Researcher: The target is bacterial RuvC, the nuclease that resolves Holliday junctions. Its site is a patch of helices and loops with a strand at one edge.

Target sequence: MRVLGIDPGSRYCGFGVVEDAGGARMRHVDHGVLAVGEGGPVEARLAALHLGLAQALDRHRPQIVAIEEVFHARNSRSALVLGQARGVALLAAAQAGARVRSFAPSMIKQAVTGTGRAEKEQVGRMVCVLLGITVRERMDATDALAAAICGLLRAREPVAACEEERRPRDWRAALGRSLRGRR

Starting minibinder: QKRFSWEDHLIALMLEGEDKDAERYLKAYKEVAEEKGDEENLKKLEKLEKAWKEHPEEREEYKKEKKKQ

Here is the predicted structure of the unmutated complex.
């Protein structure tokens, strides 16, 4: 399972790619930052953004694209640019045939750090620890990797049956079920 | 609907992954929980750590059975 995360911003758009690596491990595949820009015609900037995302999607061929949900309570120039960038990202993901998953900011933080109240710096630090990497780019890249991690973990959700199995609270109980059905 | 959480991932890593990765994750999660004063997560992590460290033979047997699959 490979997930591409997108962190669209008003000036920059981050992308991050992670995948299953066996033994419950996650592997970093790629990341980067694409300029949305401040100069030139908006249509040219959006076209360049779309091209960069389409190239990343074609190269990595993820099954899932993970994007942070954004609340649009107020209109401003920056909010409009963000909405345009997010729209381009959604379009690129759809054209690549990837499933799009949106996650609230608190869900991404909880998936990566264990708490929905984590600071951005804590999220970025945990991304580097979980993936075993150093990221020197802007935080847009680690924010995109965080969304990708969240998407990867949520892709492992059990298929609903009549009743969902309870998660074991004790690893010995999980062990018993996994090996022989007994502890 | 139940979610595959950071806790489930840590447990899976403890059971199926390398001990060094599990130690790295556990340490990092504990640090964030301490920084945020998250006593609930600290209790969970300490309980998981204790169970993990007290039963190394059961973990190694589980890993061997998984490799046969």
């Amino acid at each position: 399972m490979r997930v591409l995360g997108i962190d669209p911003g008003s000036r920059y758009c981050g992308f991050g790619v992670v995948e299953d690596a066996g033994g419950a491990r996650m592997r970093h595949v790629d990341h980067g930052v694409l300029a949305v820009g401040e100069g030139g015609p908006v249509e040219a900037r959006l076209a360049a953004l779309h091209l960069g995302l389409a190239q990343a999607l074609d190269r990595h061929r993820p099954q899932i694209v993970a994007i942070e949900e954004v609340f649009h309570a107020r209109n401003s120039r920056s909010a409009l640019v963000l909405g345009q960038a997010r729209g381009v990202a959604l379009l690129a993901a759809a054209q690549a045939g990837a499933r799009v998953r949106s996650f609230a900011p608190s869900m991404i933080k909880q998936a990566v750090t264990g708490t929905g109240r984590a600071e951005k710096e804590q999220v970025g630090r945990m991304v580097c620890v979980l993936l075993g990497i150093t990221v020197r780019e802007r935080m847009d890249a680690t924010d995109a990797l965080a969304a990708a991690i969240c998407g990867l973990l949520r892709a492992r959700e059990p298929v609903a049956a009549c009743e969902e199995e309870r998660r074991p609270r004790d690893w010995r109980a999980a062990l018993g079920r996994s090996l022989r059905g007994r502890r | 609907q139940k979610r595959f959480s950071w806790e489930d991932h840590l447990i899976a890593l403890m059971l199926e992954g390398e001990d060094k990765d599990a130690e790295r994750y556990l340490k990092a999660y504990k640090e964030v929980a301490e920084e945020k004063g998250d006593e609930e997560n600290l209790k969970k992590l300490e309980k998981l750590e204790k169970a993990w460290k007290e039963h190394p033979e059961e973990r190694e047997e589980y890993k061997k059975e998984k490799k046969k699959q």

How do the two meet?

Modeller: All structures and binding effects here are computed, not measured. The binder's F4 rests on target L153, R156 and E157, and its first helix lies against target G23 to M26. Its second helix covers target T113, M126, V129 and L130, then reaches the polar target residues R117, E119, Q122 and R125. Each variant is compared with the incumbent, the best design so far.

Researcher: What comes of N41S in the third helix with E58V in the fourth?

Modeller: The pair is predicted to be deleterious. N41 hydrogen-bonds to the backbone of target G114, which serine may be too short to reach, while E58 has no stable contact. The variant cannot be placed reliably, and neither substitution is isolated.

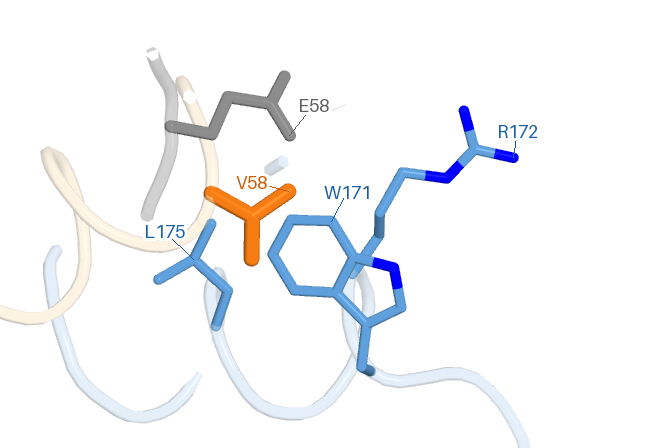
E58V is overlaid on the earlier pose near target W171, R172 and L175, with the old side chain gray, the new orange and target residues blue. Dashes in these pictures mark polar contacts in a single prediction; only those that persist from model to model count as bonds in the text.

Researcher: And H9W in the first helix, with G17Y in the following loop?

Modeller: Together they are predicted to be neutral, so the incumbent stays. Tryptophan keeps histidine's hydrogen bond to the target A24 backbone and adds packing on target A24 and L130, while tyrosine meets target R25. Losses elsewhere, including binder Y25's bond to target L130, may offset this.

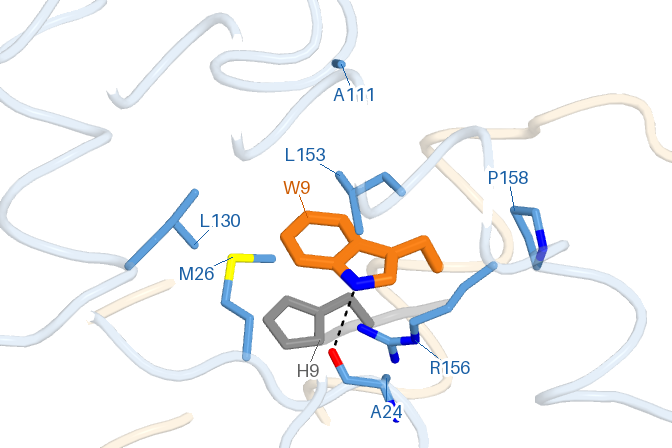
H9W is shown with target A24, M26, L130 and L153.

Researcher: What about D8Y with R59Y?

Modeller: Binding is expected to be about the same. In the first helix, Y8 reaches target E164 and W171, where aspartate has no lasting partner. Position 59 stays off the interface. The added contacts bring no evident advantage.

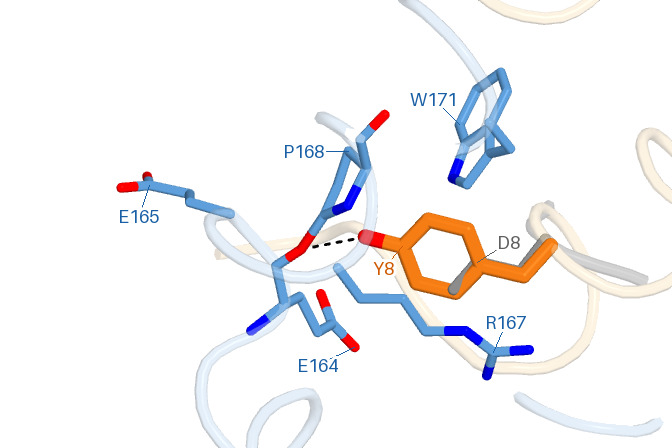
D8Y appears beside target E164 and W171.

Researcher: How does K2R fare with E35T?

Modeller: This variant is expected to be a weaker binder. K2 only grazes the target, but E35, in the second helix, hydrogen-bonds to target Q122 and forms a salt bridge with target R125. Losing that carboxylate is a plausible cause, though there is no dependable pose to support it.

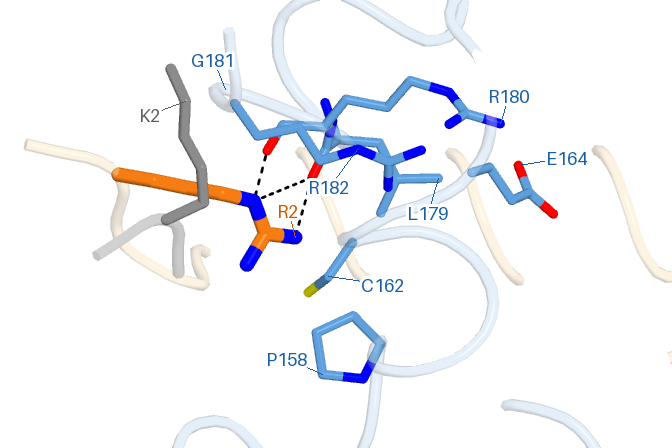
K2R is shown with target P158, C162 and E164.

Researcher: What does Y29M do in the second helix?

Modeller: It is predicted to be harmful. Y29 lies against target T113, M126 and L130, and with methionine the binder's placement becomes uncertain. A flexible chain may be a poor replacement for a flat ring on this surface.

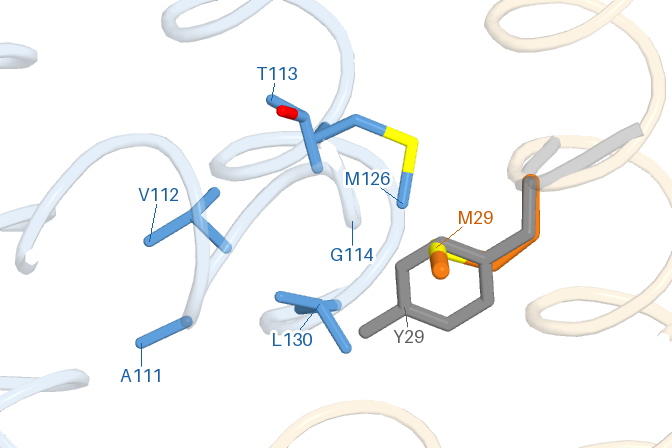
Y29M is drawn among target T113, M126 and L130.

Researcher: And F4I with E35P?

Modeller: The prediction is that they are deleterious. In the opening loop, isoleucine keeps target R156 but loses phenylalanine's contacts with target L153 and E157. Proline gives up E35's hydrogen bond and salt bridge and could distort the helix. Either might be responsible.

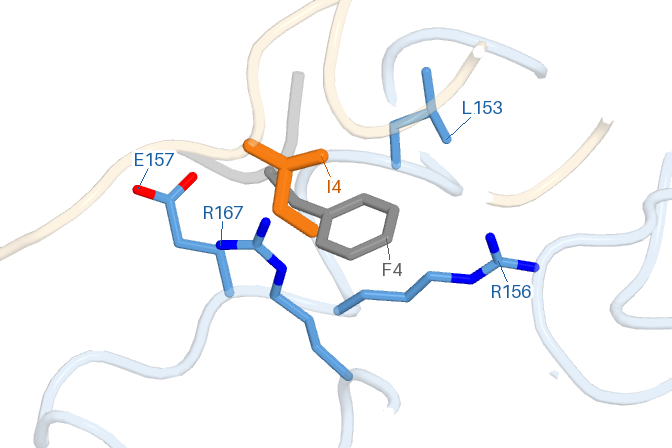
F4I is shown with target L153, R156 and E157.

Researcher: What about L13K in the first helix?

Modeller: Weaker binding is expected. Leucine leans on target R25, whereas lysine only brushes target V129 to G132 in a shifted pose, and binder R24 and Y25 lose their hydrogen bonds to the target backbone. A positive charge may be unwelcome beside the target's arginine.

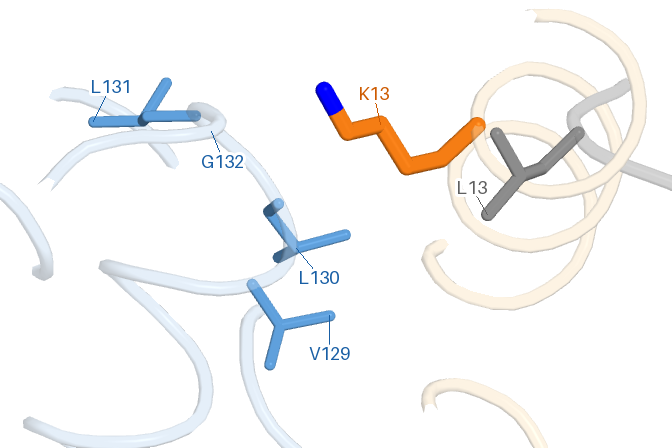
L13K appears near target V129 to G132, with the old binder overlaid on the new pose.

Researcher: And K2S in the opening loop?

Modeller: That is predicted to be harmless. Lysine scarcely reaches target E157 and P158, and serine has no steady partner, so there seems little to lose.

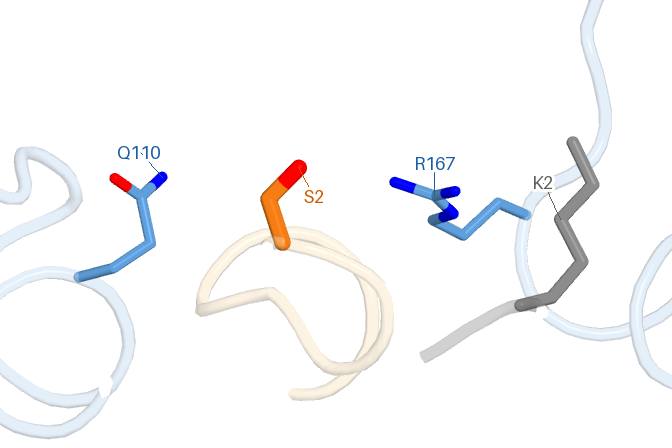
K2S is shown in the new pose with target Q110 and R167.

Researcher: Next door, R3K?

Modeller: It is predicted to be neutral, leaving the starting design as incumbent. Arginine's packing against target R154 disappears, but lysine still puts a positive charge near that residue, so any repulsion probably persists.

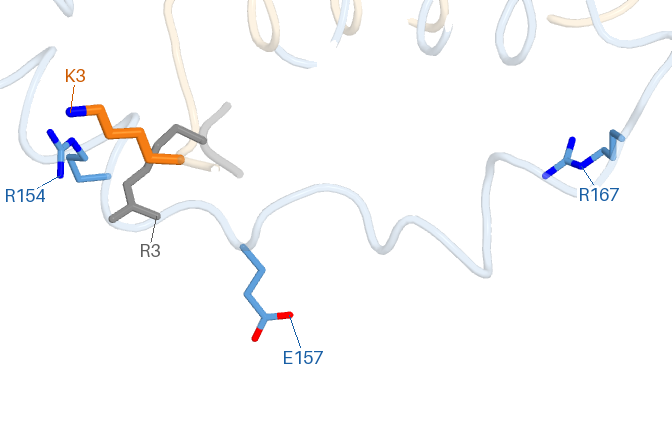
R3K is drawn beside target R154 and E157.

Researcher: What happens with K36V in the second helix?

Modeller: It is predicted to be strongly beneficial, and the variant becomes the incumbent. Lysine forms a salt bridge with target E119 and a hydrogen bond to the target R117 backbone. Valine gives up both and simply rests against R117. The pose shifts, bringing binder F4 onto target A111 and R154, and binder W6 onto target T113. A compact side chain may let the whole binder settle better, outweighing the lost polar contacts.

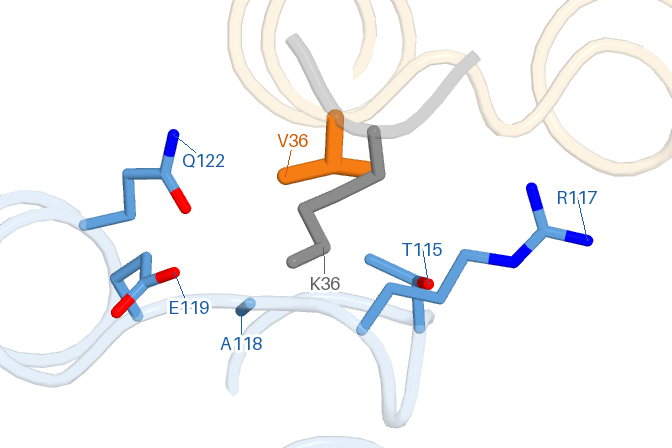
K36V is shown with target T115, R117 and E119.

Researcher: On that background, what about D38S with E57Q?

Modeller: This pair is predicted to be helpful, and both are carried forward with K36V. In the loop after the second helix, D38 hydrogen-bonds to target T115 and contacts target R117, while serine only skims R117. Binder V36 moves onto target T115, and binder H9 and Y29 gain hydrogen bonds to the backbones of target A24 and V112, respectively. Serine may make room for this adjustment. Position 57 has no stable contact either way, but its share cannot be separated.

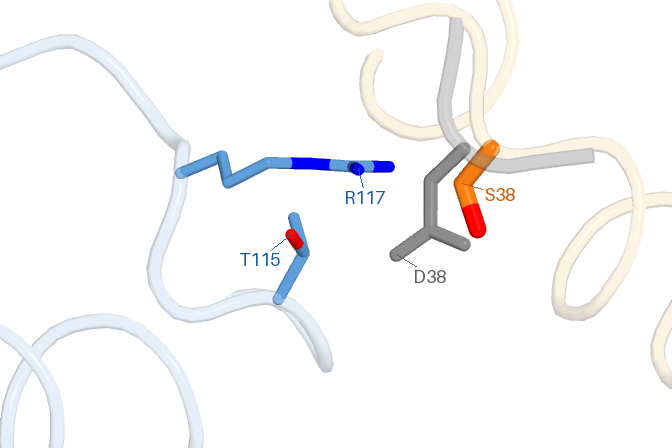
D38S appears beside target T115 and R117.

Researcher: And W6H in the first helix with V36E?

Modeller: A much weaker binder is expected. Position 6 still touches target G114, and position 36 target T115, but binder F4 and E16 lose hydrogen bonds to target E157 and A24, respectively. The smaller ring or the new charge could be unsettling the pose.

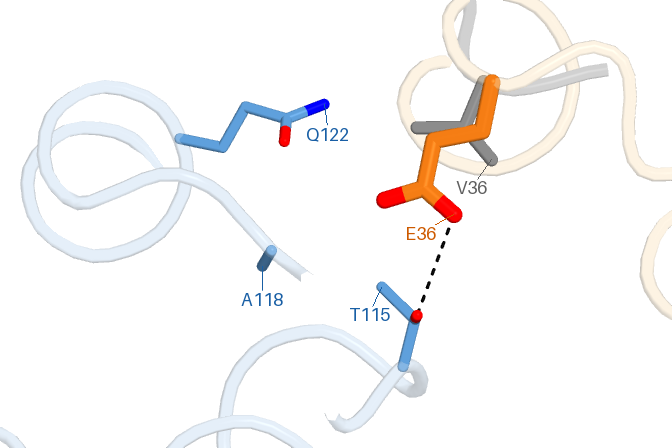
V36E is shown in the new pose with target T115, A118 and Q122.

Researcher: How about E35L with S38T?

Modeller: They are predicted to be very harmful. Leucine cannot reproduce glutamate's bonds to target Q122 and R125, and threonine trades serine's glancing contact with target R117 for one with target T115. The polar loss seems the likelier cause, though the two changes come together.

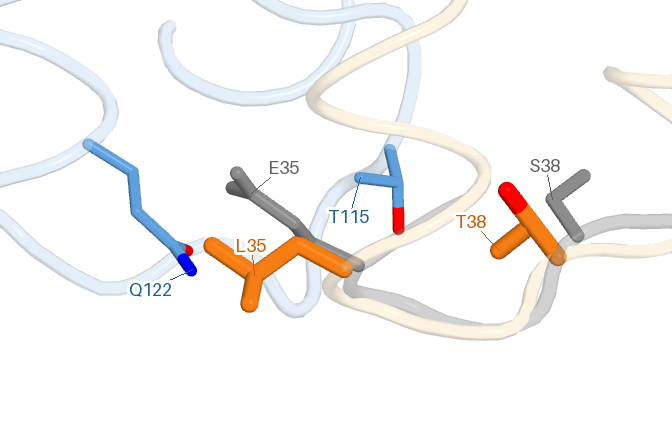
E35L and S38T appear in the new pose with target T115 and Q122.

Researcher: What does V36Y do alone?

Modeller: It is predicted to be strongly deleterious. Tyrosine keeps valine's contact with target T115, adds target A118 and Q122, and hydrogen-bonds with target R117 and E119. Yet the binder shifts, its E16 leaving target A24 and its Y25 leaving target V129. Bulk here appears to gain local contacts at the expense of the wider fit.

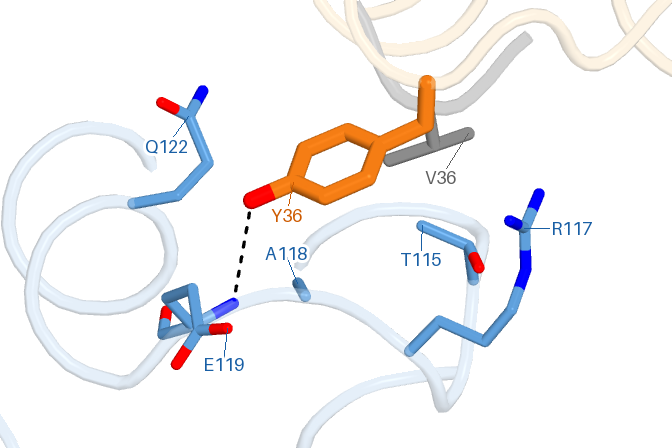
V36Y is drawn in the new pose among target T115, R117, E119 and Q122.

Researcher: And L13S with E35R?

Modeller: The variant is expected to bind more weakly. Serine loses leucine's packing on target A24 and R25. Arginine hardly reaches target Q122 and, being positive, cannot replace the salt bridge to target R125. Both losses may count.

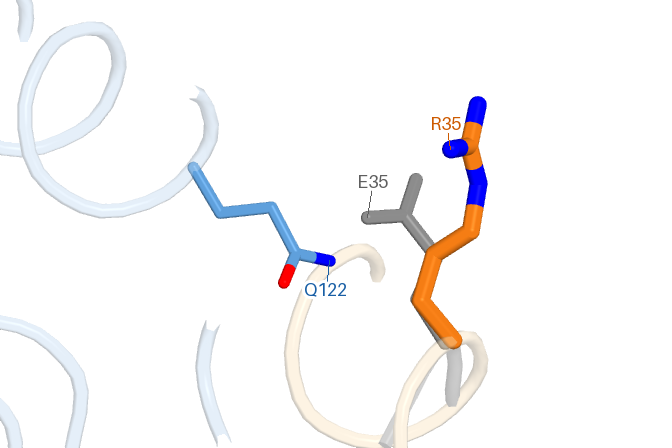
E35R is shown in the new pose beside target Q122.

Researcher: What about A51Q in the third helix and H55T in the following loop?

Modeller: These are predicted to be neutral and are not kept. Neither original residue holds the target, while both replacements meet target W171, and Q51 also meets target R172. That segment lies outside the main site and seems to offer little.

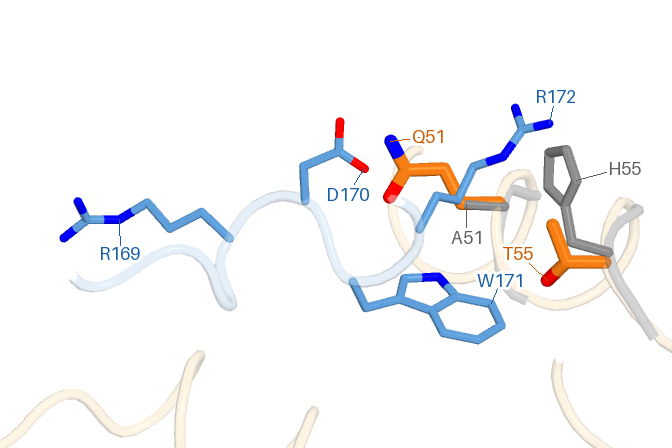
A51Q and H55T appear in the new pose with target W171 and R172.

Researcher: How does Y29H fare?

Modeller: It is predicted to be highly deleterious. Histidine still lies against target T113 and M126, but its hydrogen bond goes to the backbone of target T113 instead of V112, and binder F4 and E16 lose theirs. The smaller, more polar ring may suit this partly hydrophobic patch poorly.

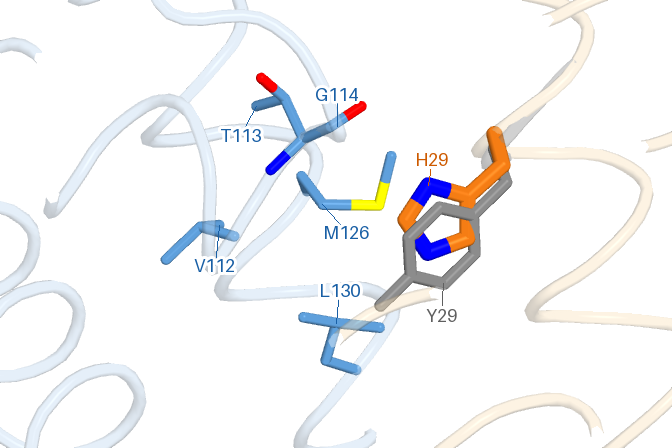
Y29H is shown in the new pose with target V112, T113 and M126.

Researcher: And Y29F?

Modeller: This substitution is predicted to be harmless, and the incumbent stands. Phenylalanine keeps the packing on target T113 and M126 without the bond to target V112. Alongside methionine and histidine, this suggests that the six-membered ring matters more than the hydroxyl.

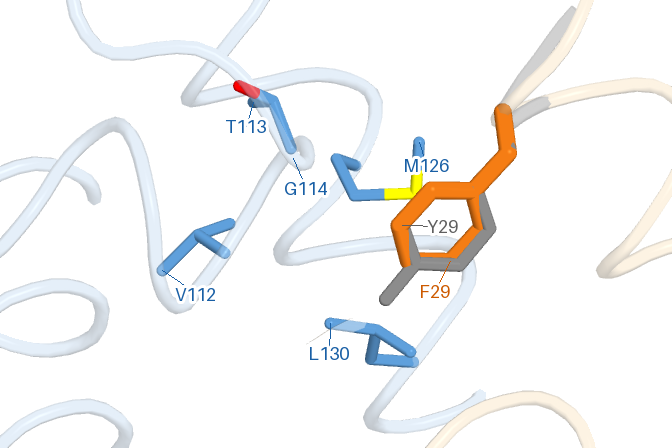
Y29F is drawn in the new pose with target V112, T113 and M126.

Researcher: Which design comes out best overall?

Modeller: The one carrying K36V, D38S and E57Q, which has a confidently modelled interface and is expected to be a much stronger binder than the start.

Its sequence is: QKRFSWEDHLIALMLEGEDKDAERYLKAYKEVAEEVGSEENLKKLEKLEKAWKEHPQEREEYKKEKKKQ

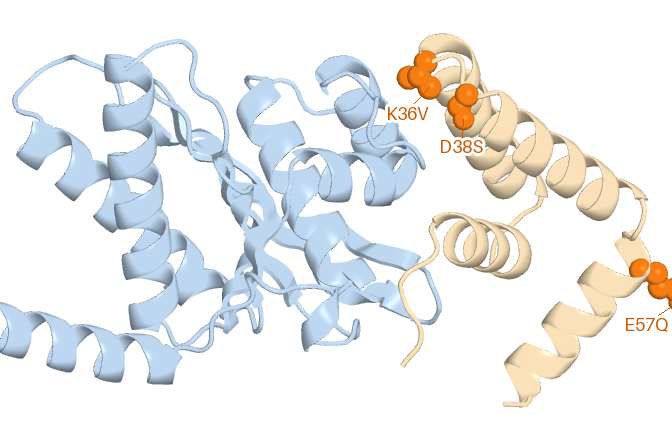
The final complex shows the target in pale blue and the binder in pale orange, with V36, S38 and Q57 as orange spheres.

Researcher: So what does this target want from a binder?

Modeller: The predictions favor tyrosine or phenylalanine at binder position 29, against target T113 and M126, and compact, nonpolar valine at 36, against target T115, with serine nearby at 38. They also favor leucine at 13, beside target A24 and R25, and glutamate at 35 for target Q122 and R125, although E35 is only ever changed alongside another residue. Binder F4, W6 and N41 look worth keeping on similarly paired evidence, while its H9, E16, Y25 and A28 fill out the interface.

They disfavor methionine or histidine at 29, long or bulky side chains at 36, lysine at 13 and removal of the negative charge at 35. Reaching toward target W171 brings no predicted gain, and an added contact is best judged by what it does to the fit of the whole binder.